# Nanobody substitutions against a TetR C-terminal domain protein

The target is the transcriptional regulator TetR C-terminal Firmicutes type domain-containing protein from Eubacteriales.

Target sequence: MEEIREVCNYFYENRNFYRKALKVEGQNSFSEHFREYCEPILKFRLSNYLLGDDIDDFELNFFTDAIVCTIERWLLEKDCMTSDELVDRLLRLVRRSTETLHEELNPKE

Starting nanobody, numbered sequentially along the chain: QVQLVESGGGLVQAGGSLRLSCAASGFTDSDYVMAWYRQAPGKEREWVAAINMGNGRTKYADSVKGRFTISRDNAKNTVYLQMNSLKPEDTAVYYCYVENLDIYWGQGTQVTVSA

Structure prediction before any mutation:
Amino acid sequence: MEEIREVCNYFYENRNFYRKALKVEGQNSFSEHFREYCEPILKFRLSNYLLGDDIDDFELNFFTDAIVCTIERWLLEKDCMTSDELVDRLLRLVRRSTETLHEELNPKE
Amino acid sequence: QVQLVESGGGLVQAGGSLRLSCAASGFTDSDYVMAWYRQAPGKEREWVAAINMGNGRTKYADSVKGRFTISRDNAKNTVYLQMNSLKPEDTAVYYCYVENLDIYWGQGTQVTVSA
């Protein structure tokens, strides 16, 4: 299933509402709930990409924060890209970053 | 359009062997991860083994190390799970998992190990 893609499609279709939510005083509360939604999804995806190894909590927090921040900025752009393009770019960045880090911490023998 | 076809499940006596296959089609990437998960009745789906299709690195859950072997055939975009010394505890539906930019699950194949 394409959980992250489906969520971004929903945000895009309802972006006028979410733009307003991001600009009001409750922005931190919205961002924190969205982070709590994204974190377990990302943890599942990254652990599988790491062949079952546990992702470090620091790395998980870093990527989760980056994804949430990027999606929120994307929603606020006047001529934002499509949700499919956003998701493809995000997941490719996370995948490539994780590959590089995994190779440095677990070099080939 | 991505399609995953699992096969090789069945009924086997304890101590026996089975070989599962998962053939993937519709991928444009050559560097992706394939894995097997399993789910016994009333339990959560658990990871069993994985292989990086690009470099061939493998990893196994502790419960199957030494008994199961995951392998690949890149020409056929297929992964295999050789399951030896099967135990009744290995009884489950086995699911193929593929991850590139998106994730994909197979429909599952039943493995039943009788005492």
């Amino acid at each position: 299933m394409e959980e992250i893609r489906e969520v971004c499609n929903y945000f895009y279709e309802n972006r006028n509402f979410y733009r307003k939510a991001l600009k009001v005083e409750g922005q931190n509360s919205f961002s924190e709930h969205f982070r709590e939604y994204c974190e377990p999804i990302l943890k599942f995806r990254l652990s599988n990409y790491l062949l079952g190894d546990d992702i470090d909590d620091f790395e998980l927090n870093f990527f989760t924060d980056a994804i949430v921040c990027t999606i929120e900025r994307w929603l606020l752009e006047k001529d934002c890209m499509t949700s499919d393009e956003l998701v493809d770019r995000l997941l490719r960045l996370v995948r490539r970053s994780t590959e590089t880090l995994h190779e440095e911490l677990n070099p080939k023998e | 359009q991505v399609q995953l076809v699992e096969s090789g499940g069945g009924l086997v006596q304890a101590g026996g062997s089975l070989r599962l296959s998962c053939a993937a089609s519709g991928f444009t990437d050559s560097d992706y991860v394939m894995a097997w998960y399993r789910q016994a009745p009333g339990k959560e789906r658990e990871w069993v083994a994985a292989i990086n299709m690009g470099n061939g690195r493998t990893k196994y859950a502790d419960s199957v190390k030494g008994r199961f072997t995951i392998s690949r055939d890149n020409a056929k975009n297929t992964v295999y799970l050789q399951m030896n010394s099967l135990k009744p505890e290995d009884t489950a539906v086995y699911y193929c998992y593929v991850e590139n930019l998106d994730i994909y699950w197979g429909q599952g194949t039943q493995v039943t190990v009788s005492a």

All structures and binding effects here are computed predictions, and none has been measured.

## Step 1: Asp102 to Ser

Does predicted binding survive Asp102 to Ser in the nanobody's CDR3 loop intact? No, it weakens. The substitution removes a negative charge, but neither version has a reliable pose, so contacts cannot explain the decline. The starting design remains the parent, meaning the best design so far, on which each step builds.

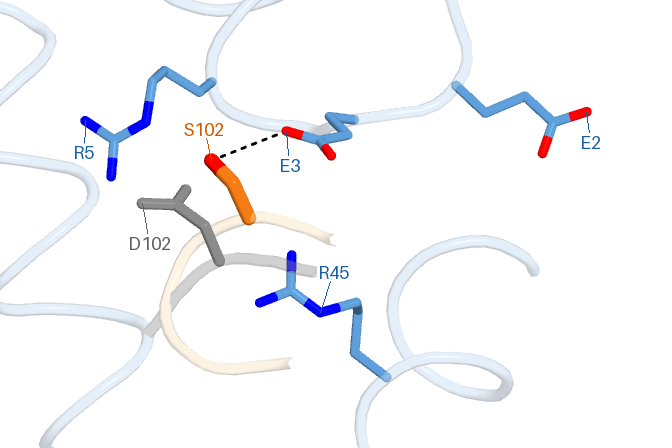
Asp102 to Ser near target Glu3, Arg5 and Arg45, with the old side chain gray, the new one orange and target residues blue. Dashes in these pictures mark polar contacts in a single prediction; the discussion ignores those that don't recur across predictions.

## Step 2: Leu101 to Gln

Does the Leu101 to Gln variant hold the target more tightly? Seemingly not; its predicted grip loosens. A hydrophobic CDR3 side chain becomes polar, and the binder's placement stays uncertain. The parent stands.

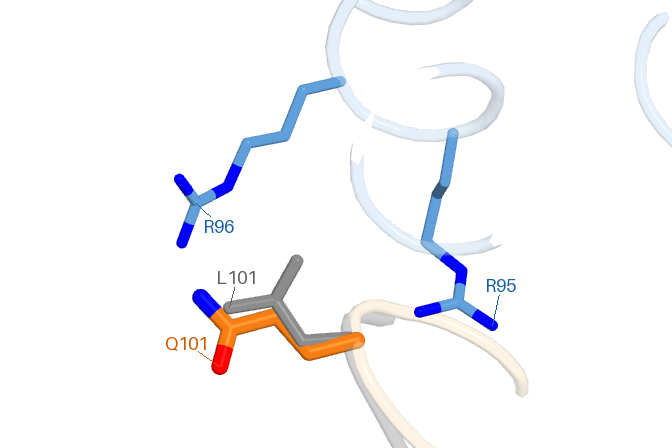
Leu101 to Gln near target Arg95 and Arg96, with the old binder laid onto the new pose.

## Step 3: Leu101 to Phe

In what direction, if any, would Leu101 to Phe move predicted binding? Downward. The ring keeps the position hydrophobic while adding bulk, but there is no dependable pose to interpret. Leucine stays.

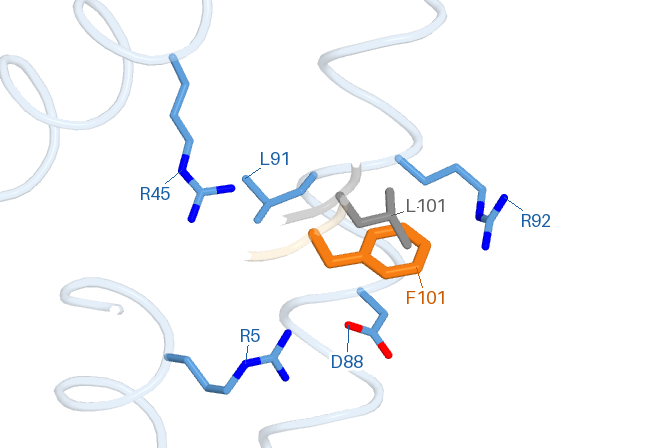
Leu101 to Phe near target Arg45, Asp88, Leu91 and Arg92.

## Step 4: Asp102 to Met

Is the Asp102 to Met variant predicted to bind more strongly or weakly than the parent? More weakly. Again the pose is unresolved. Both serine and methionine do worse here, hinting that the charge is useful, and aspartate stays.

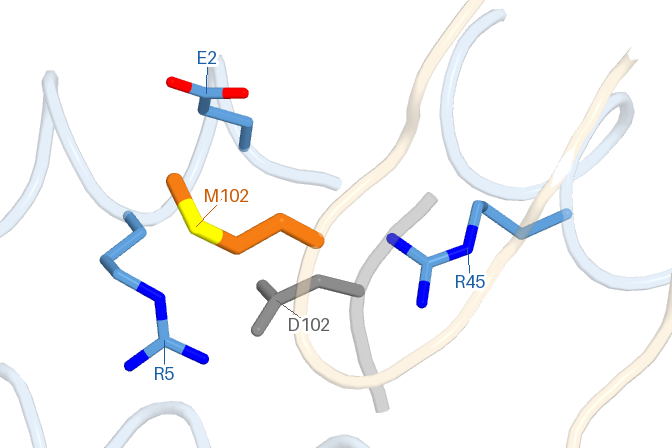
Asp102 to Met near target Glu2, Arg5 and Arg45.

## Step 5: Glu99 to Tyr

Is Glu99 to Tyr expected to clear the bar set by the parent? No, it falls short. Exchanging this CDR3 acid for an aromatic ring yields no trustworthy pose, leaving the cause open. The substitution is dropped.

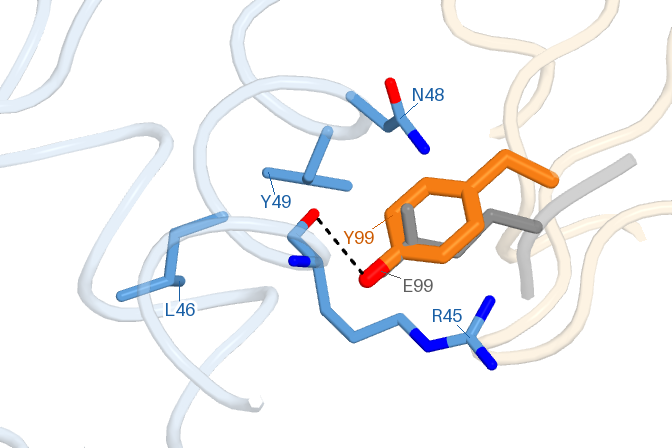
Glu99 to Tyr near target Arg45, Asn48 and Tyr49.

## Step 6: Glu99 to Asp

If the Glu99 to Asp variant were made, would it lose grip? No, its grip is predicted to tighten. A credible pose now emerges, in which Asp99 forms a salt bridge with target Arg45 and both hydrogen-bonds to and rests against target Tyr49. Aspartate has the same charge as glutamate but is one carbon shorter, so reach probably matters. This variant becomes the parent.

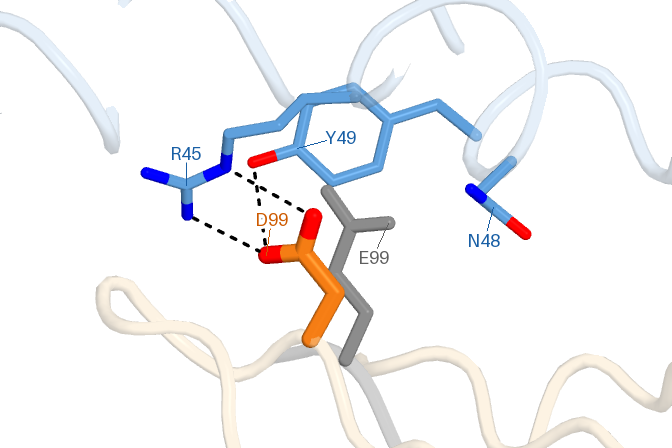
Glu99 to Asp beside target Arg45, Asn48 and Tyr49.

## Step 7: Lys59 to Ile

Does modelled binding survive Lys59 to Ile intact? No, it weakens sharply. In the parent, this CDR2 lysine lies against target Leu51 and forms a salt bridge with target Asp53. With isoleucine, the pose becomes unreliable. Lysine likely suits this target loop because it offers both a greasy stem and a charged tip, and it is retained.

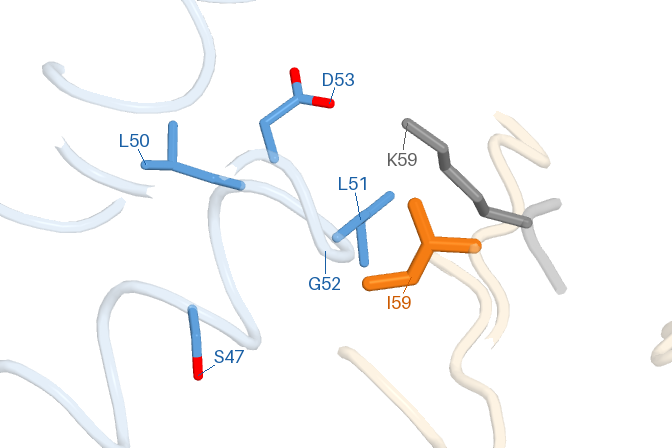
Lys59 to Ile beside target Leu51, Gly52 and Asp53.

## Step 8: Asp31 to Asn, Asn52 to Leu and Ile103 to Val

Does combining Asp31 to Asn, Asn52 to Leu and Ile103 to Val give a tighter hold? Seemingly yes, with a large predicted gain.

In CDR1, Asp31 sits close to the like charge of target Glu99. Neutral Asn31 hydrogen-bonds to that glutamate instead and keeps the backbone hydrogen bond to target Arg95. In CDR2, Asn52 only grazes target Leu51 and Glu99, whereas Leu52 nestles against target Tyr49 and Leu51. In CDR3, Val103 leans on target Arg45, as isoleucine does. Elsewhere, binder Tyr37 gains contact with target Asn48, and binder Asp99 now bonds to target Tyr49 through the backbone.

Less repulsion and better hydrophobic packing are plausible reasons, but no single substitution can take the credit. All three enter the parent.

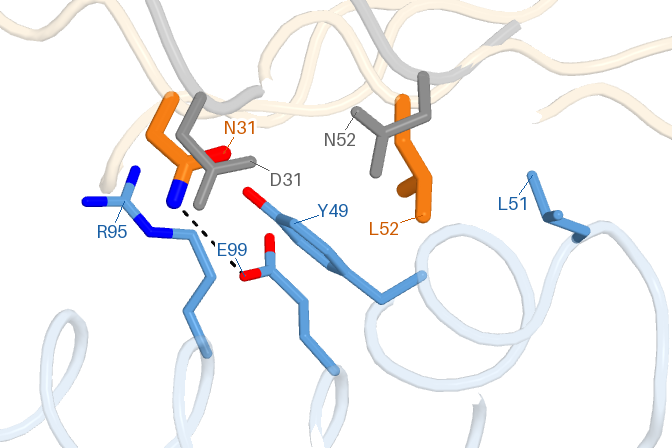
Asp31 to Asn and Asn52 to Leu beside target Tyr49, Leu51, Arg95 and Glu99.

## Step 9: Arg57 to Trp, Asp99 to Ser and Leu101 to Val

Which way, if any, would Arg57 to Trp, Asp99 to Ser and Leu101 to Val move predicted binding? Steeply downward. In the parent, CDR2's Arg57 hydrogen-bonds to the backbone of target Asn106, and Asp99 pairs with target Arg45. Leu101 packs against target Asp88, Leu91 and Arg92, with a backbone hydrogen bond to that same Arg45. The variant has no convincing pose, and blame cannot be apportioned. None of the three is kept.

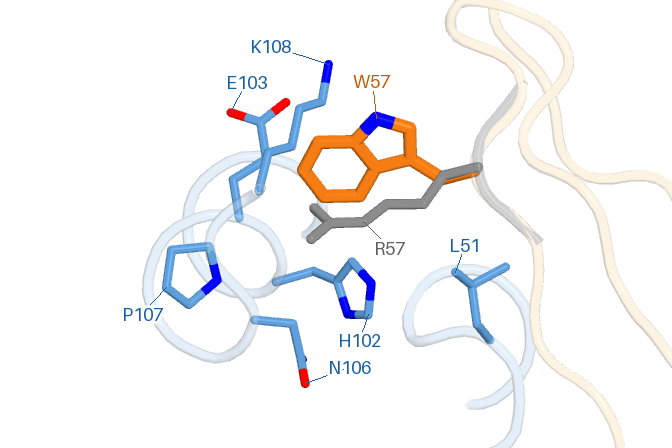
Arg57 to Trp near target Leu51, His102 and Asn106, with the variant laid onto the earlier design's pose.

## Step 10: Leu52 to Gln

Is the Leu52 to Gln variant a stronger or weaker binder than the parent? Weaker, by prediction. Glutamine hydrogen-bonds to target Glu99 but gives up leucine's packing against target Tyr49 and Leu51. Binder Val33 shifts from target Tyr49 to Leu51, while binder Tyr37 loses its packing on target Asn48 and binder Asp99 its backbone bond to target Tyr49. The new polar contact apparently cannot repay these losses, so leucine stays.

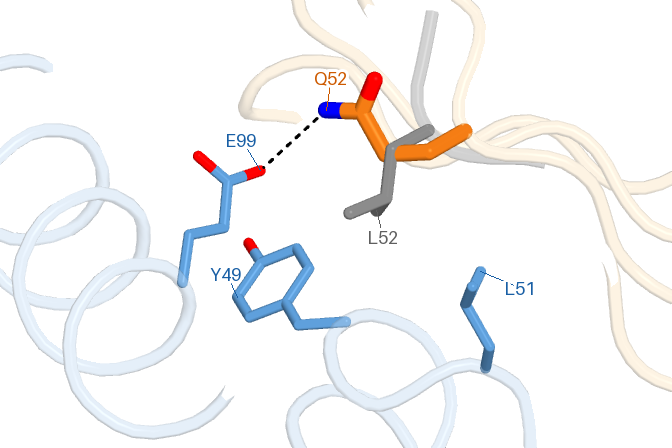
Leu52 to Gln beside target Tyr49, Leu51 and Glu99.

## Step 11: Arg57 to Ser, Tyr97 to Phe and Val103 to Thr

Are Arg57 to Ser, Tyr97 to Phe and Val103 to Thr together expected to at least match the parent? No, they fall short. Ser57 loses the bond to target Asn106 and only brushes target Leu51 and His102. In CDR3, Phe97 still packs against target Phe44 and Asn48 but lacks the hydroxyl that bonds to that asparagine. Thr103 keeps contact with target Arg45 and adds packing and a hydrogen bond with target Glu3.

Binder Asp99 gains hydrogen bonds to target Asn48 and Tyr49, but binder Tyr37 loses its hold on target Phe44 and Asn48. Losing both tyrosines' bonds may matter, though the effects cannot be separated. The parent stands.

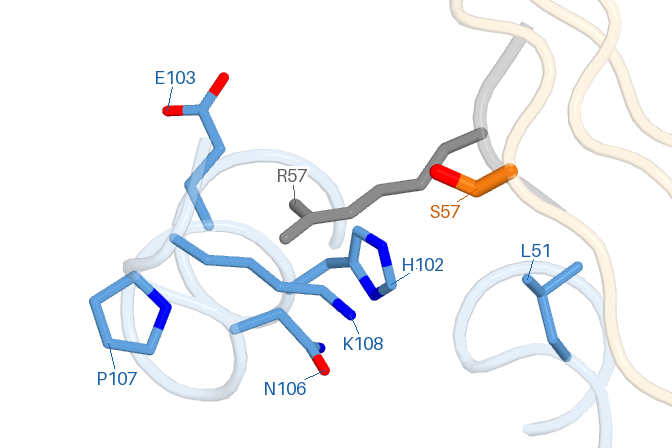
Arg57 to Ser near target Leu51, His102 and Asn106.

## Step 12: Asn31 to Leu, Asp102 to Gly and Val103 to Gln

Would a variant with Asn31 to Leu, Asp102 to Gly and Val103 to Gln lose grip? Yes, its predicted grip loosens greatly. Leucine cannot reproduce Asn31's hydrogen bond to target Glu99, glycine cannot supply Asp102's salt bridge with target Arg5, and glutamine puts a longer polar group where valine meets target Arg45. Any of these could contribute, and no reliable pose remains. The set is discarded.

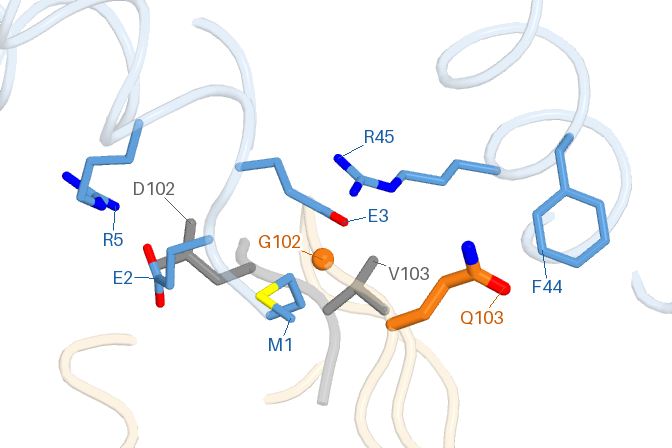
Val103 to Gln and Asp102 to Gly near target Glu3, Arg5, Phe44 and Arg45.

## Step 13: Leu101 to Phe

Does predicted binding survive Leu101 to Phe in the current parent? No, it weakens severely. Leucine fits against target Asp88, Leu91 and Arg92, while phenylalanine leaves the placement in doubt. Since glutamine and phenylalanine also do worse in the starting design, the site seems to need both a nonpolar side chain and a particular shape. Leucine stays.

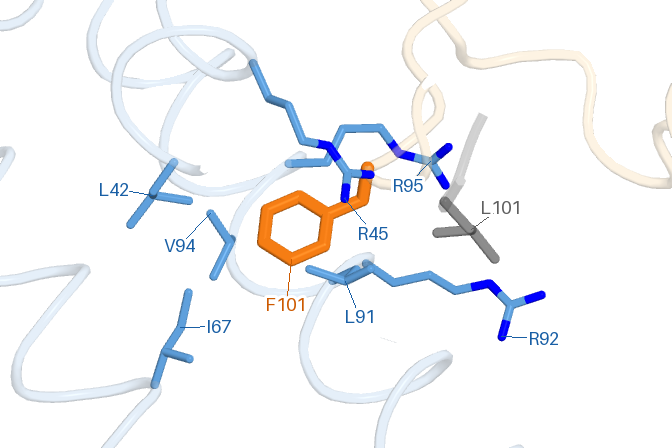
Leu101 to Phe near target Arg45, Leu91 and Arg92, with the variant laid onto the earlier design's pose.

## Step 14: Thr58 to Ser

Does the Thr58 to Ser variant hold on more tightly? Seemingly yes; predicted binding improves. This CDR2 residue loses a methyl group and keeps its hydroxyl. Both versions merely skim target Leu51, so the contacts do not explain the gain. Ser58 joins the parent.

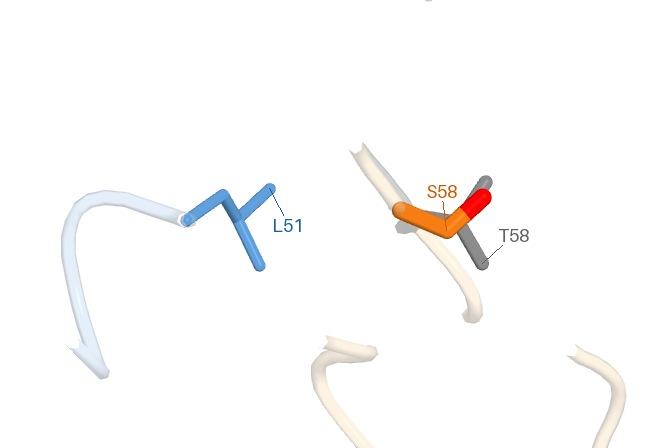
Thr58 to Ser near target Leu51.

## Step 15: Leu52 to Phe

In what direction, if any, would Leu52 to Phe shift modelled binding? Downward. The ring keeps contact with target Tyr49 but trades target Leu51 for Glu99. Binder Arg57 and Asn100 gain hydrogen bonds to target His102 and Arg95, respectively, while binder Leu101 slips off target Asp88. Touching Tyr49 and Leu51 together may be what counts, and leucine is retained.

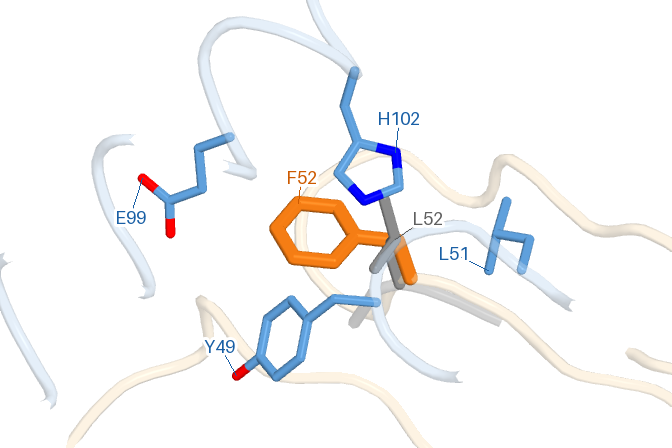
Leu52 to Phe beside target Tyr49, Leu51, Glu99 and His102.

## Step 16: Ala35 to Ile, Asp99 to Tyr and Leu101 to Ile

Do Ala35 to Ile, Asp99 to Tyr and Leu101 to Ile make a stronger or weaker binder? A much weaker one, by prediction, with no dependable pose. The variant adds bulk where CDR1's Ala35 grazes target Asn48, removes the acid paired with target Arg45, and reshapes the side chain against target Leu91. Tyr99 alone is unfavorable in the starting design, but any of the three may contribute here. The parent stands.

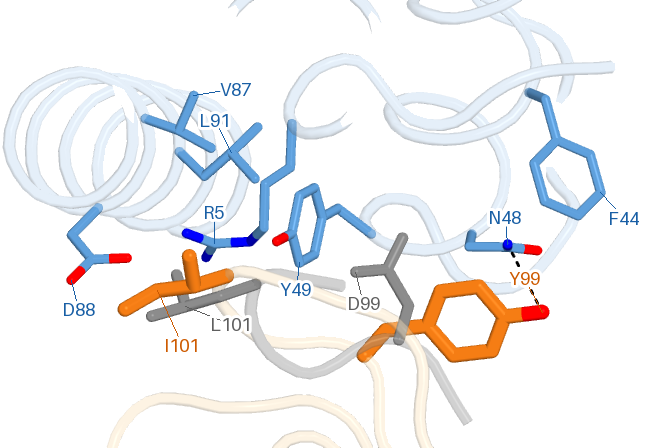
Leu101 to Ile and Asp99 to Tyr near target Asn48, Tyr49, Asp88 and Leu91.

## Step 17: Ala50 to Val

Is Ala50 to Val predicted to be at least as good as the parent? No, it falls short. This CDR2 position keeps its contact with target Leu51 and now reaches target Asn48, and binder Arg57 bonds to the backbone of target Asn106. However, framework Tyr37 and Trp47 lose their packing against target Asn48 and Leu51, respectively. The larger side chain may displace useful neighbors, and alanine stays.

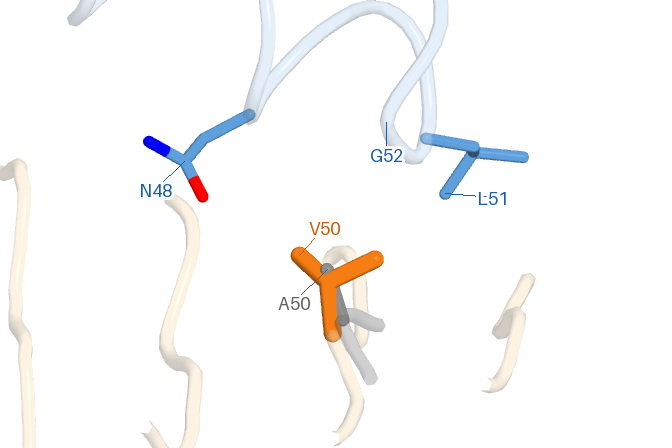
Ala50 to Val beside target Asn48, Leu51 and Gly52.

## Step 18: Leu52 to Tyr

If the Leu52 to Tyr variant were made, would it lose grip? Yes, its grip is expected to loosen. Tyrosine touches target Leu51 but no longer target Tyr49. Binder Asp99 gains a hydrogen bond to that tyrosine and binder Leu101 reaches target Arg95, apparently without compensating. Like glutamine and phenylalanine, tyrosine fails to span the pair that leucine covers, and it is dropped.

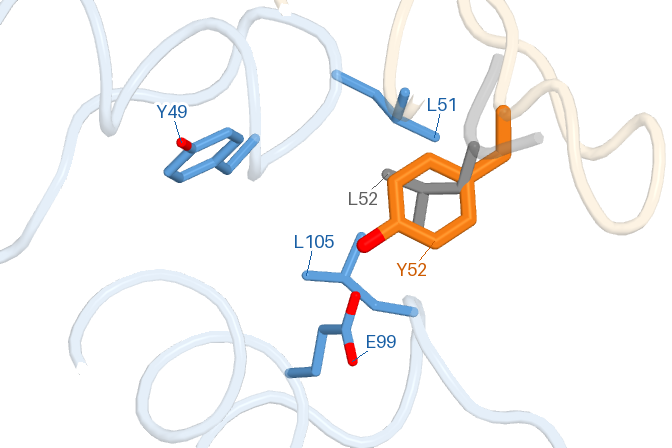
Leu52 to Tyr beside target Tyr49, Leu51, Glu99 and Leu105.

## Step 19: Asn31 to Val, Asp99 to Gly and Val103 to Ile

Does predicted binding survive Asn31 to Val, Asp99 to Gly and Val103 to Ile intact? No, it weakens drastically, and the pose becomes uncertain. In this parent, Asn31 makes a backbone bond to target Arg95, Asp99 engages target Arg45 and Tyr49, and Val103 touches target Glu3 and Arg45. Losing Asp99's salt bridge is a plausible cause, though it is not tested alone. The parent is kept.

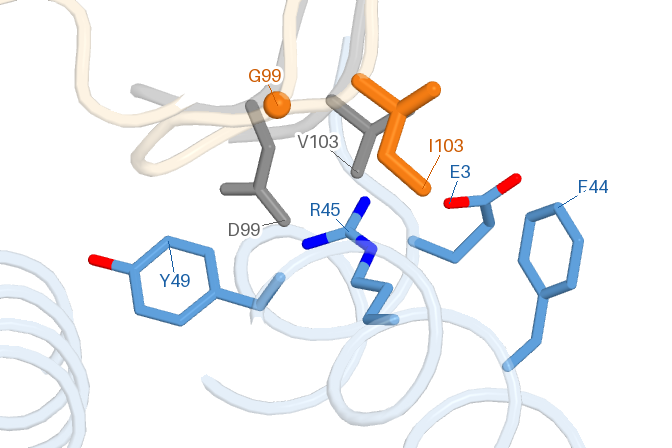
Val103 to Ile and Asp99 to Gly near target Glu3, Phe44, Arg45 and Tyr49.

## The resulting design

The best design comes from step 14 and carries Asp31 to Asn, Asn52 to Leu, Thr58 to Ser, Glu99 to Asp and Ile103 to Val. It is predicted to bind far better than the start, with a confidently modelled interface.

Final sequence: QVQLVESGGGLVQAGGSLRLSCAASGFTDSNYVMAWYRQAPGKEREWVAAILMGNGRSKYADSVKGRFTISRDNAKNTVYLQMNSLKPEDTAVYYCYVDNLDVYWGQGTQVTVSA

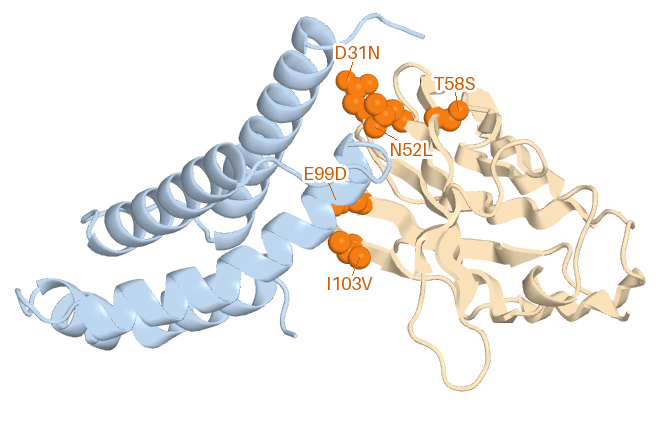
The whole final complex, with the target pale blue, the binder pale orange and side chains that differ from the start as orange spheres.

## What this target wants from a binder

The predictions favor complementary charges with the right reach. Binder Asp99 pairs with target Arg45, Asp102 with target Arg5, and Lys59 with target Asp53. Binder Asp29, never varied, pairs with target Arg92 and Arg95. Near target Glu99, neutral Asn31 looks preferable to an acid, though it arrives with other substitutions and its bond to that glutamate does not persist.

They also favor closely fitted hydrophobic side chains. Binder Leu52 spans target Tyr49 and Leu51, Leu101 lies against target Asp88, Leu91 and Arg92, and a small Ala50 appears to leave room for Trp47 at target Leu51. Binder Tyr37 and Tyr97 pack against target Phe44 and hydrogen-bond to target Asn48, with Trp105 also covering that phenylalanine. Binder Val103 rests on target Glu3 and Arg45, and Ser58 is preferred for reasons the contacts leave unexplained.

On these predictions, avoid removing the binder's charges at 59, 99 and 102, placing aromatic or polar side chains at 52 and 101, or enlarging 50. A new hydrogen bond or extra bulk is a poor trade when it costs packing the interface already has.